How does an antibody hold a surface where exposed hydrophobic side chains lie beside charged and polar loops? The target here, a bacterial GST N-terminal domain-containing protein, poses that problem: a binder has to cover the greasy patch while leaving nearby polar groups with either a partner or access to water.

The target sequence is: MKLELFYYDACPFCQLVLGVIDELNIAVDYCNIQESMEHLNRLTSDTGRRTVPCLYIDNKPMFESSDIVDWLKENQSKLQKKA

The starting antibody Fv is: VH: EVQLQQSGPDLVKPGASVKISCKTSGYLSDYDTLHWVKQSHGKSLEWIGGIDILLNTTSYNQKFKDKATMTVDKSSSTGYMELRSLTSEDSAVYYCTRLVFKEGDDHFRRYWGQGTLVTVSS VL: DIQMTQTTSSLSASLGDRVTITCSASQGAFGFLNWYQQKPDGTVKLLIYYMDELASGVPSRFSGSGSGTDYSLTISNLEPEDIATYYCQQYHGYLYTFGGGTKLEIK

Structure prediction before any mutation:
Amino acid sequence: MKLELFYYDACPFCQLVLGVIDELNIAVDYCNIQESMEHLNRLTSDTGRRTVPCLYIDNKPMFESSDIVDWLKENQSKLQKKA
Amino acid sequence: EVQLQQSGPDLVKPGASVKISCKTSGYLSDYDTLHWVKQSHGKSLEWIGGIDILLNTTSYNQKFKDKATMTVDKSSSTGYMELRSLTSEDSAVYYCTRLVFKEGDDHFRRYWGQGTLVTVSS
Amino acid sequence: DIQMTQTTSSLSASLGDRVTITCSASQGAFGFLNWYQQKPDGTVKLLIYYMDELASGVPSRFSGSGSGTDYSLTISNLEPEDIATYYCQQYHGYLYTFGGGTKLEIK
């Protein structure tokens, strides 16, 4: 299962999700929209929004930090861990 | 409309400290941030630092890390900035500003206080 | 170390004019650029965020544009209340950097 988190550092809701990812030790690709025009363009092209946090799960976007946190907690046993 | 009310002007001696308050209307959400900005007479705006309430962290412009201390009292929805070891170069108007976050909303909402004049006497 | 440059420090225009104020970043801003208005009494408010999004309550005669390092604020029909100094501002990570400002005066 491929996970990509779209975020920027100063976003408080992004920091909530980042904290859960670190606590659960889940392997996630980090897509900072302030550091890469490619990531920003992908988010806006796919979703029509630049709303973060956004977790892509096998290329399907999921919004809302509470939904993302719940999903990560519910699915953690099937997710790849960081090395 | 969000309103930020800052404490009144201060005339202070060199070497002293001053503490500026910034009371915001309504309650200050954990997801909002408070920032402080300096403007010396006839000069540009200069970012001092900000408080992320959710993370309980502060970020400072390196220029100000030894000059300013920012705090927040969530129960009174009031931010504070203390400036220490004042010199004439600290004479300026100081603004507080609030960035309001709503989840699921990509609108950027930033509100400013009226400014607080600090004058360091010779 | 991001620097923001507003090369025009002062600009005079007539009522009803279309006015453009420019701002250049030392490195790409990815559209994370805001515009602020400071009235002569010191009051500051947000006009434009994310390069081209109009802030709530701001008249539609204000607009923003740009790409890469070069950004503009446009006033399509200058009114007396538009006498102000206009600042661009970029943020990246936790760093906030303002331009030097452009003072707009009405002839």
């Amino acid at each position: 299962m491929k996970l990509e988190l779209f975020y920027y550092d100063a976003c408080p809701f992004c920091q909530l999700v980042l904290g859960v990812i670190d606590e659960l030790n889940i392997a996630v690709d980090y897509c900072n929209i302030q550091e890469s025009m490619e990531h920003l363009n992908r988010l806006t092209s796919d979703t029509g929004r630049r709303t973060v946090p956004c977790l892509y799960i096998d290329n399907k976007p999921m919004f809302e930090s509470s939904d993302i946190v719940d999903w990560l907690k519910e699915n953690q046993s099937k997710l790849q861990k960081k090395a | 409309e969000v309103q930020l009310q800052q404490s009144g002007p201060d005339l202070v001696k060199p070497g002293a400290s001053v503490k500026i308050s910034c009371k915001t209307s309504g309650y200050l959400s954990d997801y909002d941030t408070l920032h402080w900005v300096k403007q010396s007479h006839g000069k540009s705006l200069e970012w001092i630092g900000g408080i992320d309430i959710l993370l309980n962290t502060t970020s400072y412009n390196q220029k100000f890390k030894d000059k300013a201390t920012m705090t927040v009292d969530k129960s009174s929805s009031t931010g504070y900035m203390e400036l220490r070891s004042l010199t004439s170069e600290d004479s300026a108007v100081y603004y507080c500003t609030r960035l309001v976050f709503k989840e699921g909303d990509d609108h950027f909402r930033r509100y400013w206080g009226q400014g607080t004049l600090v004058t360091v006497s010779s | 170390d991001i620097q923001m440059t507003q090369t025009t420090s002062s600009l005079s225009a007539s009522l009803g004019d279309r006015v453009t104020i420019t701002c250049s970043a030392s490195q790409g801003a990815f559209g994370f650029l805001n515009w602020y208005q400071q009235k002569p009494d010191g009051t500051v408010k947000l006009l434009i965020y994310y390069m081209d999004e109009l802030a709530s309550g701001v008249p539609s005669r204000f607009s923003g544009s740009g790409s890469g390092t070069d950004y503009s604020l446009t006033i399509s029909n200058l009114e007396p209340e538009d006498i102000a100094t206009y600042y661009c501002q970029q943020y990246h990570g936790y760093l906030y950097t303002f331009g030097g400002g452009t003072k707009l005066e009405i002839k």

All structures and outcomes here are computed predictions, and none has been tested in the laboratory. Antibody residues are marked VH or VL and numbered sequentially along each chain, and each variant is compared with the baseline, the best design up to that point.

At the start, VH covers the target's helical Pro12, Phe13 and Gln15 and reaches to its Glu64 and Ser65. VL meets the target's loops around Asp9, Gln34 and Arg50.

What happens on changing VL Tyr94 to His, in CDR-L3? Predicted affinity stays about the same. The tyrosine lies against the target's Asp9 and Ala10 and hydrogen-bonds to the Asp9 backbone, whereas the smaller histidine keeps only the packing with Asp9. The lost contacts seem to contribute little, and the baseline is unchanged.

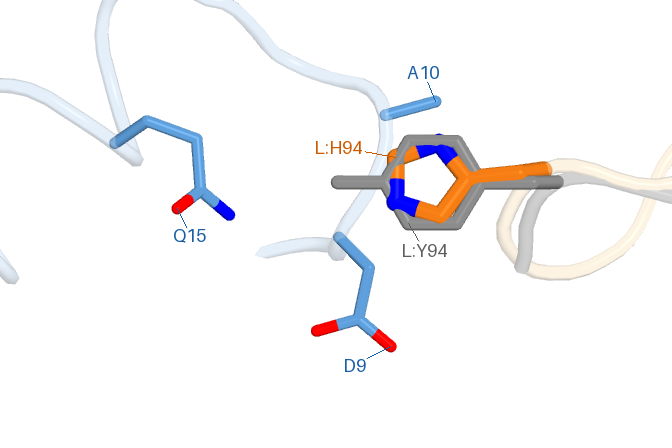
VL Tyr94 to His, with the old side chain in gray, the new one in orange, and the target's Asp9, Ala10 and Gln15 in blue. Throughout, dashed lines are the polar contacts of just the one model drawn; the text follows the consensus of the predictions, so the two can differ.

How does the interface respond to VH Phe101 to Tyr, in CDR-H3? The predicted effect is neutral. Phenylalanine rests on the target's Pro12, and tyrosine extends that contact to Cys11 and Phe13. Touching more residues does not necessarily make a better design, and phenylalanine stays.

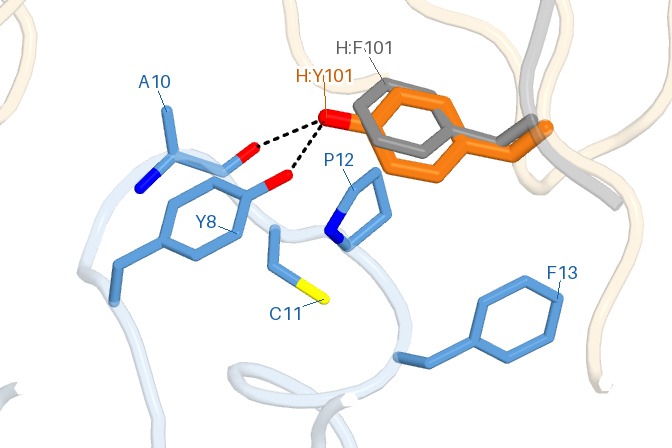
VH Phe101 to Tyr, beside the target's Cys11, Pro12 and Phe13.

What about VH Phe101 to Gly together with VL Tyr91 to Phe, in CDR-L3? The modelled interface holds level. Glycine gives up the contact with the target's Pro12. Meanwhile VL Phe91 settles against the target's Tyr8 and makes a backbone hydrogen bond to Gln34, two residues the tyrosine only grazes. VH Leu54 and VL Phe32 also gain packing, while VL Glu53 loses its salt bridge to the target's Arg50. Gains may offset losses, but the pair cannot be disentangled, and neither substitution is kept.

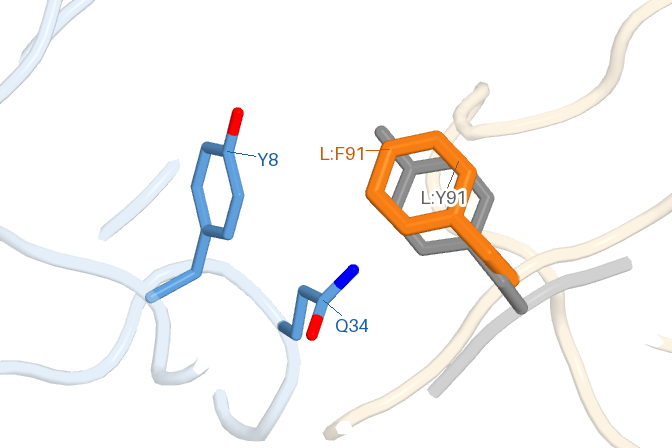
VL Tyr91 to Phe, with the target's Tyr8 and Gln34.

What follows from VH Tyr31 to Asp, in CDR-H1, combined with VL Tyr50 to Gly, in CDR-L2? Predicted affinity is far lower. In the baseline these tyrosines lie against the target's Phe13 and Arg50, respectively. The variant cannot be placed reliably on the target, so its contacts are unknown. Removing two broad rings plausibly costs too much packing, although neither substitution can be blamed alone. Both are discarded.

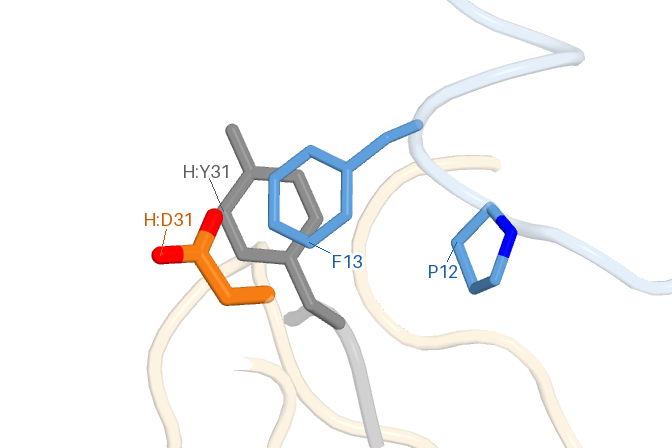
VH Tyr31 to Asp, near the target's Pro12 and Phe13.

How does VH Glu103 to Met, in CDR-H3, fare? The predicted effect is strongly positive. Glutamate touches the target's Phe13 and hydrogen-bonds to Ser65, but sits close to the similarly charged Glu64. Methionine leaves that spot for the target's Leu16, and the antibody shifts: VH Tyr31 moves from the target's Phe13 to Gln15 and Leu16, and VH Leu99 reaches its Pro12. New hydrophobic packing and relief from an awkwardly placed carboxylate may both contribute. This variant becomes the baseline.

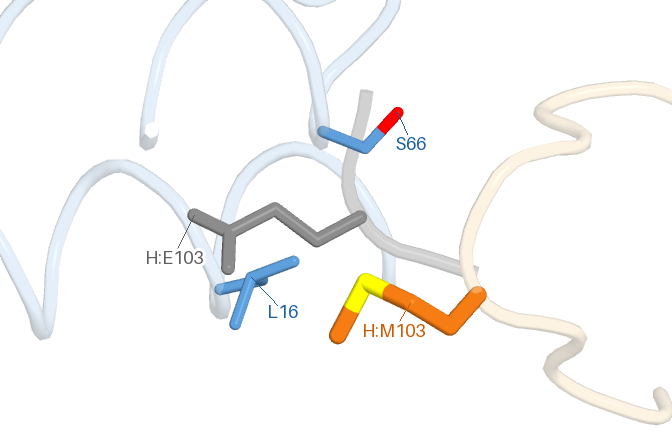
VH Glu103 to Met, with the target's Leu16 and Ser66 and the old binder laid onto the new pose.

What does VL Phe30 to Ile do in CDR-L1? The modelled interface deteriorates sharply. In this baseline the phenylalanine lies on the target's helical Met37 and Leu40, and its backbone hydrogen-bonds to Arg50. With isoleucine, no dependable pose emerges. A branched side chain may be a poor replacement for a flat ring in this arrangement, but there are no new contacts to confirm that. Phenylalanine remains.

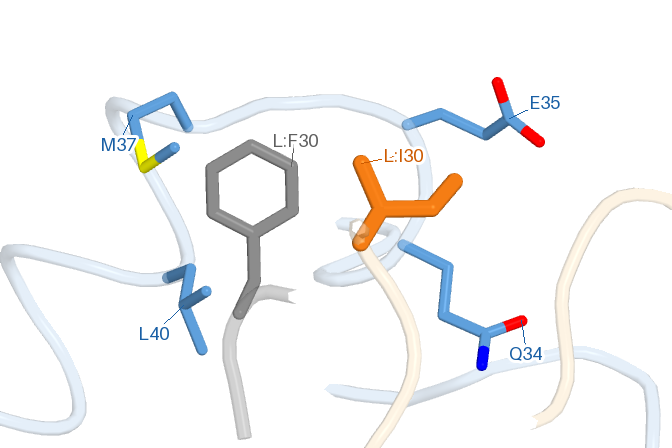
VL Phe30 to Ile, laid onto the earlier design's pose beside the target's Gln34, Glu35, Met37 and Leu40.

And if VL Phe30 to Ile comes with VL Tyr91 to Asp? Predicted affinity is lower than the baseline's. The antibody shifts, and isoleucine lies along the target's Glu35, Ser36, Met37 and Leu40. The aspartate loses the tyrosine's packing against the target's Tyr8 and only brushes Gln34, while VH Leu99 and VH Phe101 lose hydrophobic contacts. The setback is milder than with isoleucine alone, so a substitution's neighbours appear to matter, but the pair is not retained.

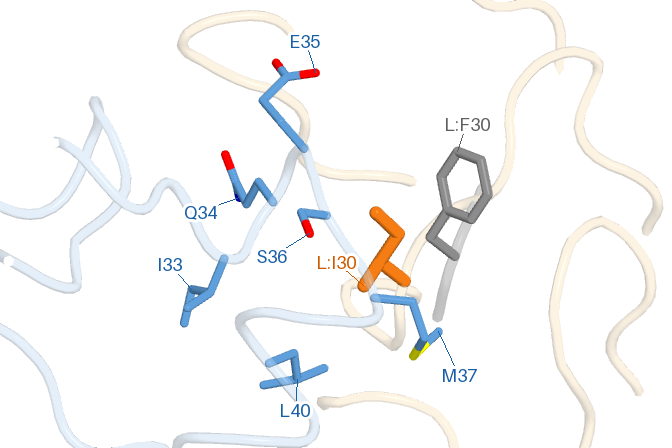
VL Phe30 to Ile, with the target's Glu35, Ser36, Met37 and Leu40 and the old binder laid onto the new pose.

What comes of changing VH Tyr31 to Gly? The predicted effect is strongly negative. Tyrosine covers the target's Gln15 and Leu16, whereas glycine makes only glancing contact with Pro12 and Phe13. The pose changes, and both VH Phe101 and VH Met103 come away from the target's Leu16. The ring probably supports this particular arrangement of the VH loops, and it stays in the baseline.

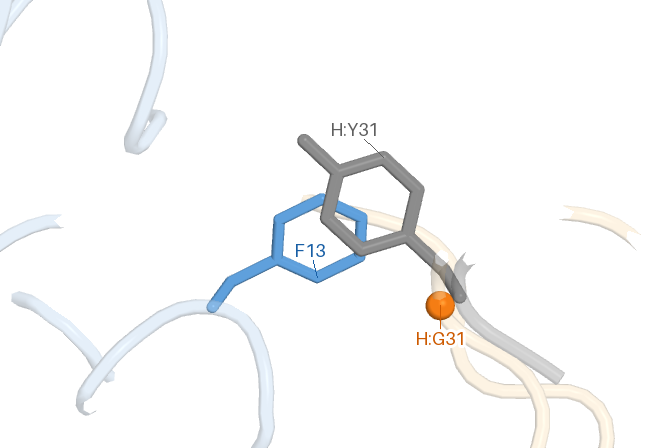
VH Tyr31 to Gly, near the target's Phe13, with the old binder laid onto the new pose.

What is the result of pairing VH Asp30 to Val, in CDR-H1, with VH Asp52 to Met, in CDR-H2? The modelled interface improves. Neither aspartate has a lasting contact with the target, nor does the valine, but methionine reaches the target's Ala10, Pro12 and Gln15. The antibody shifts again, bringing VH Tyr31 onto the target's Pro12 and Phe13 and VH Leu54 onto its Leu16. A flexible nonpolar side chain suits this patch, though the two substitutions are not tested separately and the credit cannot be divided. Both enter the baseline.

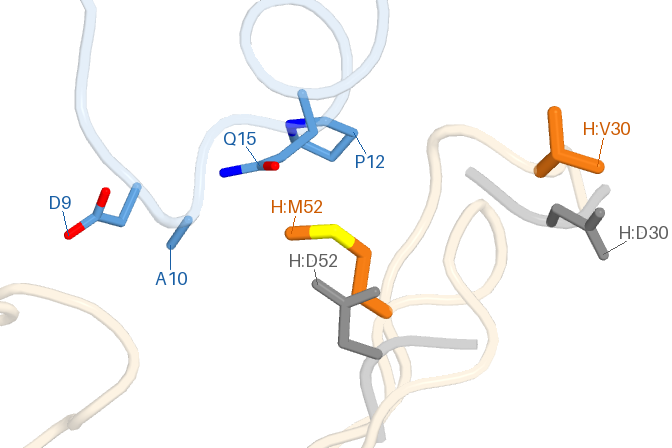
VH Asp52 to Met and VH Asp30 to Val, with the target's Asp9, Ala10, Pro12 and Gln15.

How does VL His92 to Asn, in CDR-L3, compare? Predicted affinity is much lower. Histidine presses against the target's Gln34 and hydrogen-bonds to Glu35. Asparagine hardly reaches Gln34 and loses the bond, and VH Leu54 also leaves the target's Leu16. Although asparagine can donate hydrogen bonds, it probably lacks the reach and shape needed here. Histidine is retained.

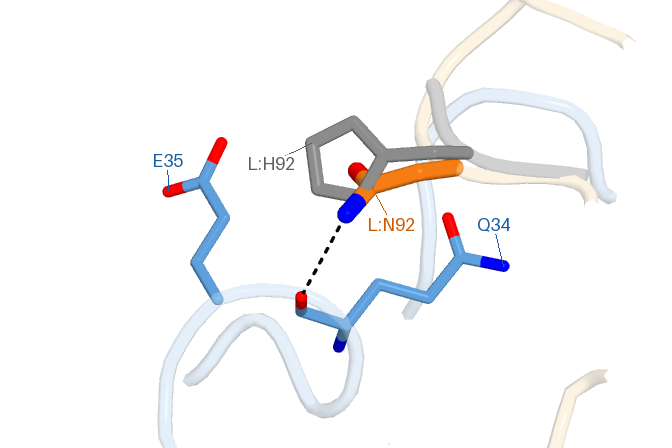
VL His92 to Asn, beside the target's Gln34 and Glu35.

What does VH Tyr31 to Gly do on the present baseline? This time predicted affinity scarcely changes. The tyrosine's packing against the target's Pro12, Phe13 and Leu16 largely disappears, but VH Val30 now covers the first two, and VH Leu55 also meets that proline. These neighbours seem to compensate, which would explain why the same substitution is so costly when VH position 30 is aspartate. With no gain, the baseline keeps tyrosine.

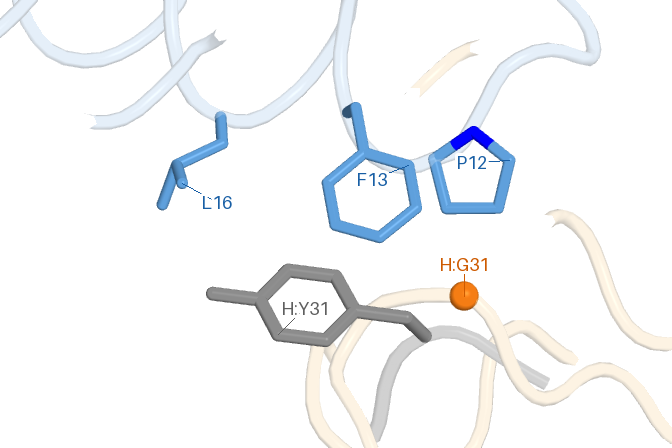
VH Tyr31 to Gly, with the target's Pro12, Phe13 and Leu16.

What is the effect of VL Phe30 to Tyr? It is predicted to be negative. Both rings lie along the target's Gln34 through Met37, and the variant even gains polar contacts elsewhere, including a salt bridge from VL Asp52 to the target's Arg50. The contacts do not explain the decline, and the substitution is dropped.

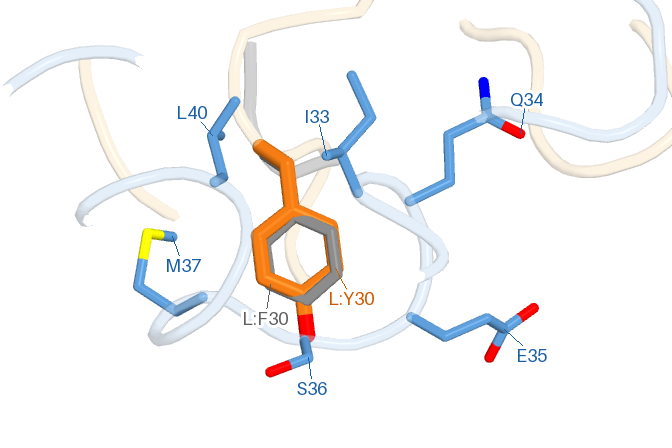
VL Phe30 to Tyr, alongside the target's Ile33 through Met37 and Leu40.

Where does VH Phe101 to Leu lead? The modelled interface deteriorates. Leucine touches the target's Pro12 and Phe13 just as phenylalanine does, while VH Tyr31 loses its contact with that proline and VL gains polar contacts. Less snug packing is a possible cause, but a ring cannot be called essential, since glycine is tolerated here in an earlier paired variant. The baseline stands.

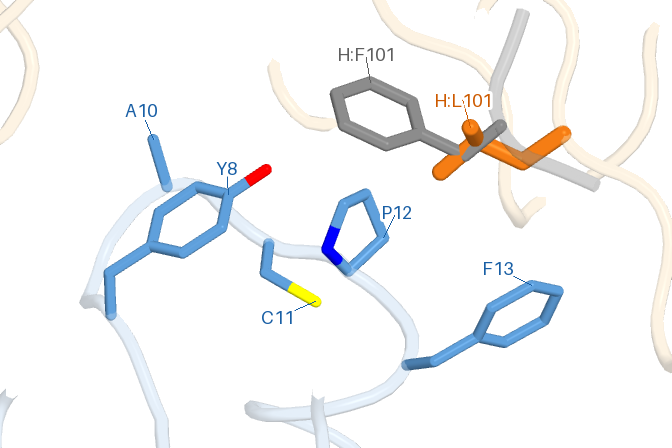
VH Phe101 to Leu, with the target's Tyr8, Ala10, Cys11, Pro12 and Phe13.

What happens with VH Met103 to Asp? Predicted affinity is higher. In the current pose methionine lies against the target's Phe13 and Glu64. Aspartate keeps those contacts and adds hydrogen bonds to the side chain of the target's Ser65 and the backbones of Ser65 and Ser66. These serines begin a helix, where free backbone NH groups commonly welcome a carboxylate.

The target's Glu64 is still close, so charge repulsion alone is unlikely to explain the earlier gain from replacing glutamate. The shorter aspartate may fit the helix end better, or the intervening substitutions may have changed its surroundings. It joins the baseline.

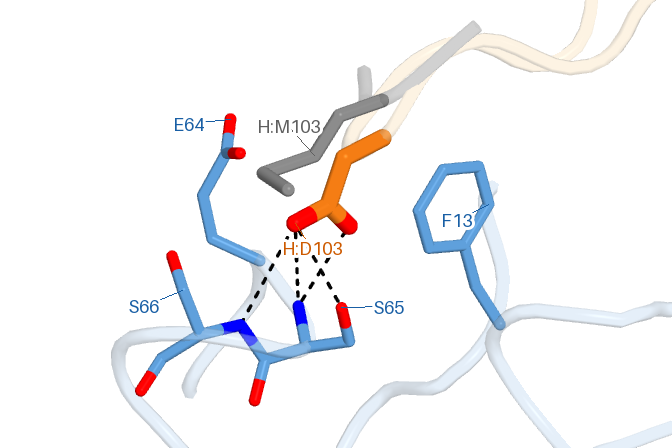
VH Met103 to Asp, beside the target's Phe13, Glu64, Ser65 and Ser66.

How does the design take VL Glu53 to Ser, in CDR-L2? The predicted effect is negligible. Glutamate forms a salt bridge with the target's Arg50, which serine only just reaches. Salt bridges often repay little more than the cost of pulling charges away from water, and that may be so here. Glutamate stays.

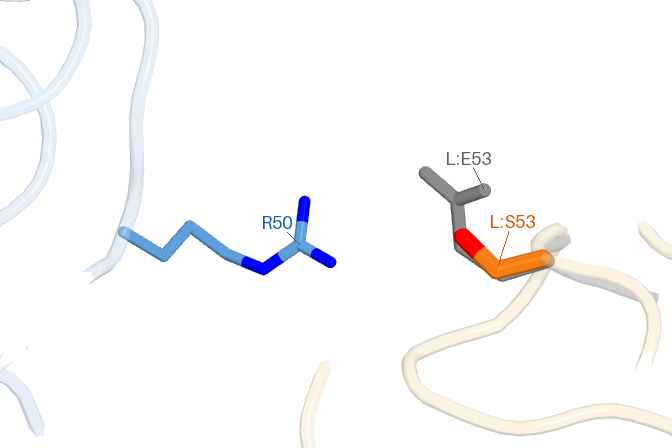
VL Glu53 to Ser, next to the target's Arg50.

What about VH Lys102 to Arg, in CDR-H3, alongside VL Phe30 to Ile? The modelled interface neither improves nor deteriorates appreciably. Both basic side chains merely skim the target's Phe13. Isoleucine keeps the ring's contacts with the target's Glu35, Ser36 and Met37 and exchanges Gln34 for Leu40, while the VL Glu53 salt bridge is lost. Isoleucine's earlier cost thus appears to depend on the rest of the design. Neither substitution is carried forward.

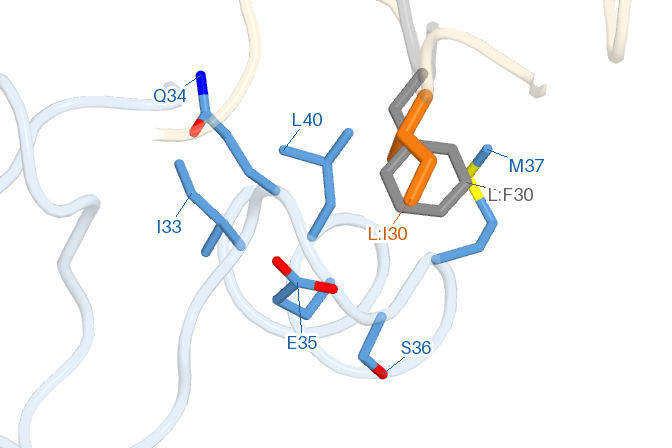
VL Phe30 to Ile, with the target's Ile33 through Met37 and Leu40.

The best design overall carries VH Asp30 to Val, VH Asp52 to Met and VH Glu103 to Asp. Its predicted affinity is far higher than the starting design's, and its interface is modelled with confidence.

Its sequence is: VH: EVQLQQSGPDLVKPGASVKISCKTSGYLSVYDTLHWVKQSHGKSLEWIGGIMILLNTTSYNQKFKDKATMTVDKSSSTGYMELRSLTSEDSAVYYCTRLVFKDGDDHFRRYWGQGTLVTVSS VL: DIQMTQTTSSLSASLGDRVTITCSASQGAFGFLNWYQQKPDGTVKLLIYYMDELASGVPSRFSGSGSGTDYSLTISNLEPEDIATYYCQQYHGYLYTFGGGTKLEIK

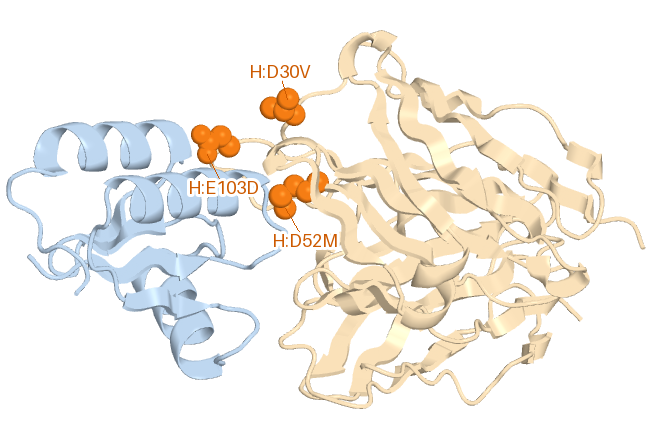
The whole final complex, with the target in pale blue, the binder in pale orange, and side chains that differ from the start as orange spheres.

Against this target, the predictions favor a largely hydrophobic cover over its Pro12, Phe13, Gln15 and Leu16, supplied by VH Tyr31, Met52, Leu54, Leu55 and Phe101. They prefer the nonpolar pair at VH positions 30 and 52 to two aspartates. Beside this patch, they favor well-placed polar groups: a short carboxylate at VH position 103 for the target's Ser65 and Ser66, and histidine at VL position 92 for its Gln34 and Glu35. Phenylalanine is the most dependable choice tried at VL position 30, against the target's Met37 and the adjoining loop. The target's Arg50 is met by VH Asp106, VL Tyr50 and VL Glu53, although the last appears dispensable.

The predictions argue against asparagine at VL position 92, tyrosine at VL position 30, leucine at VH position 101, and stripping the rings from VH Tyr31 and VL Tyr50 together. Glycine at VH position 31 and isoleucine at VL position 30 are also best avoided, since each is tolerated in one setting and predicted to be very costly in another.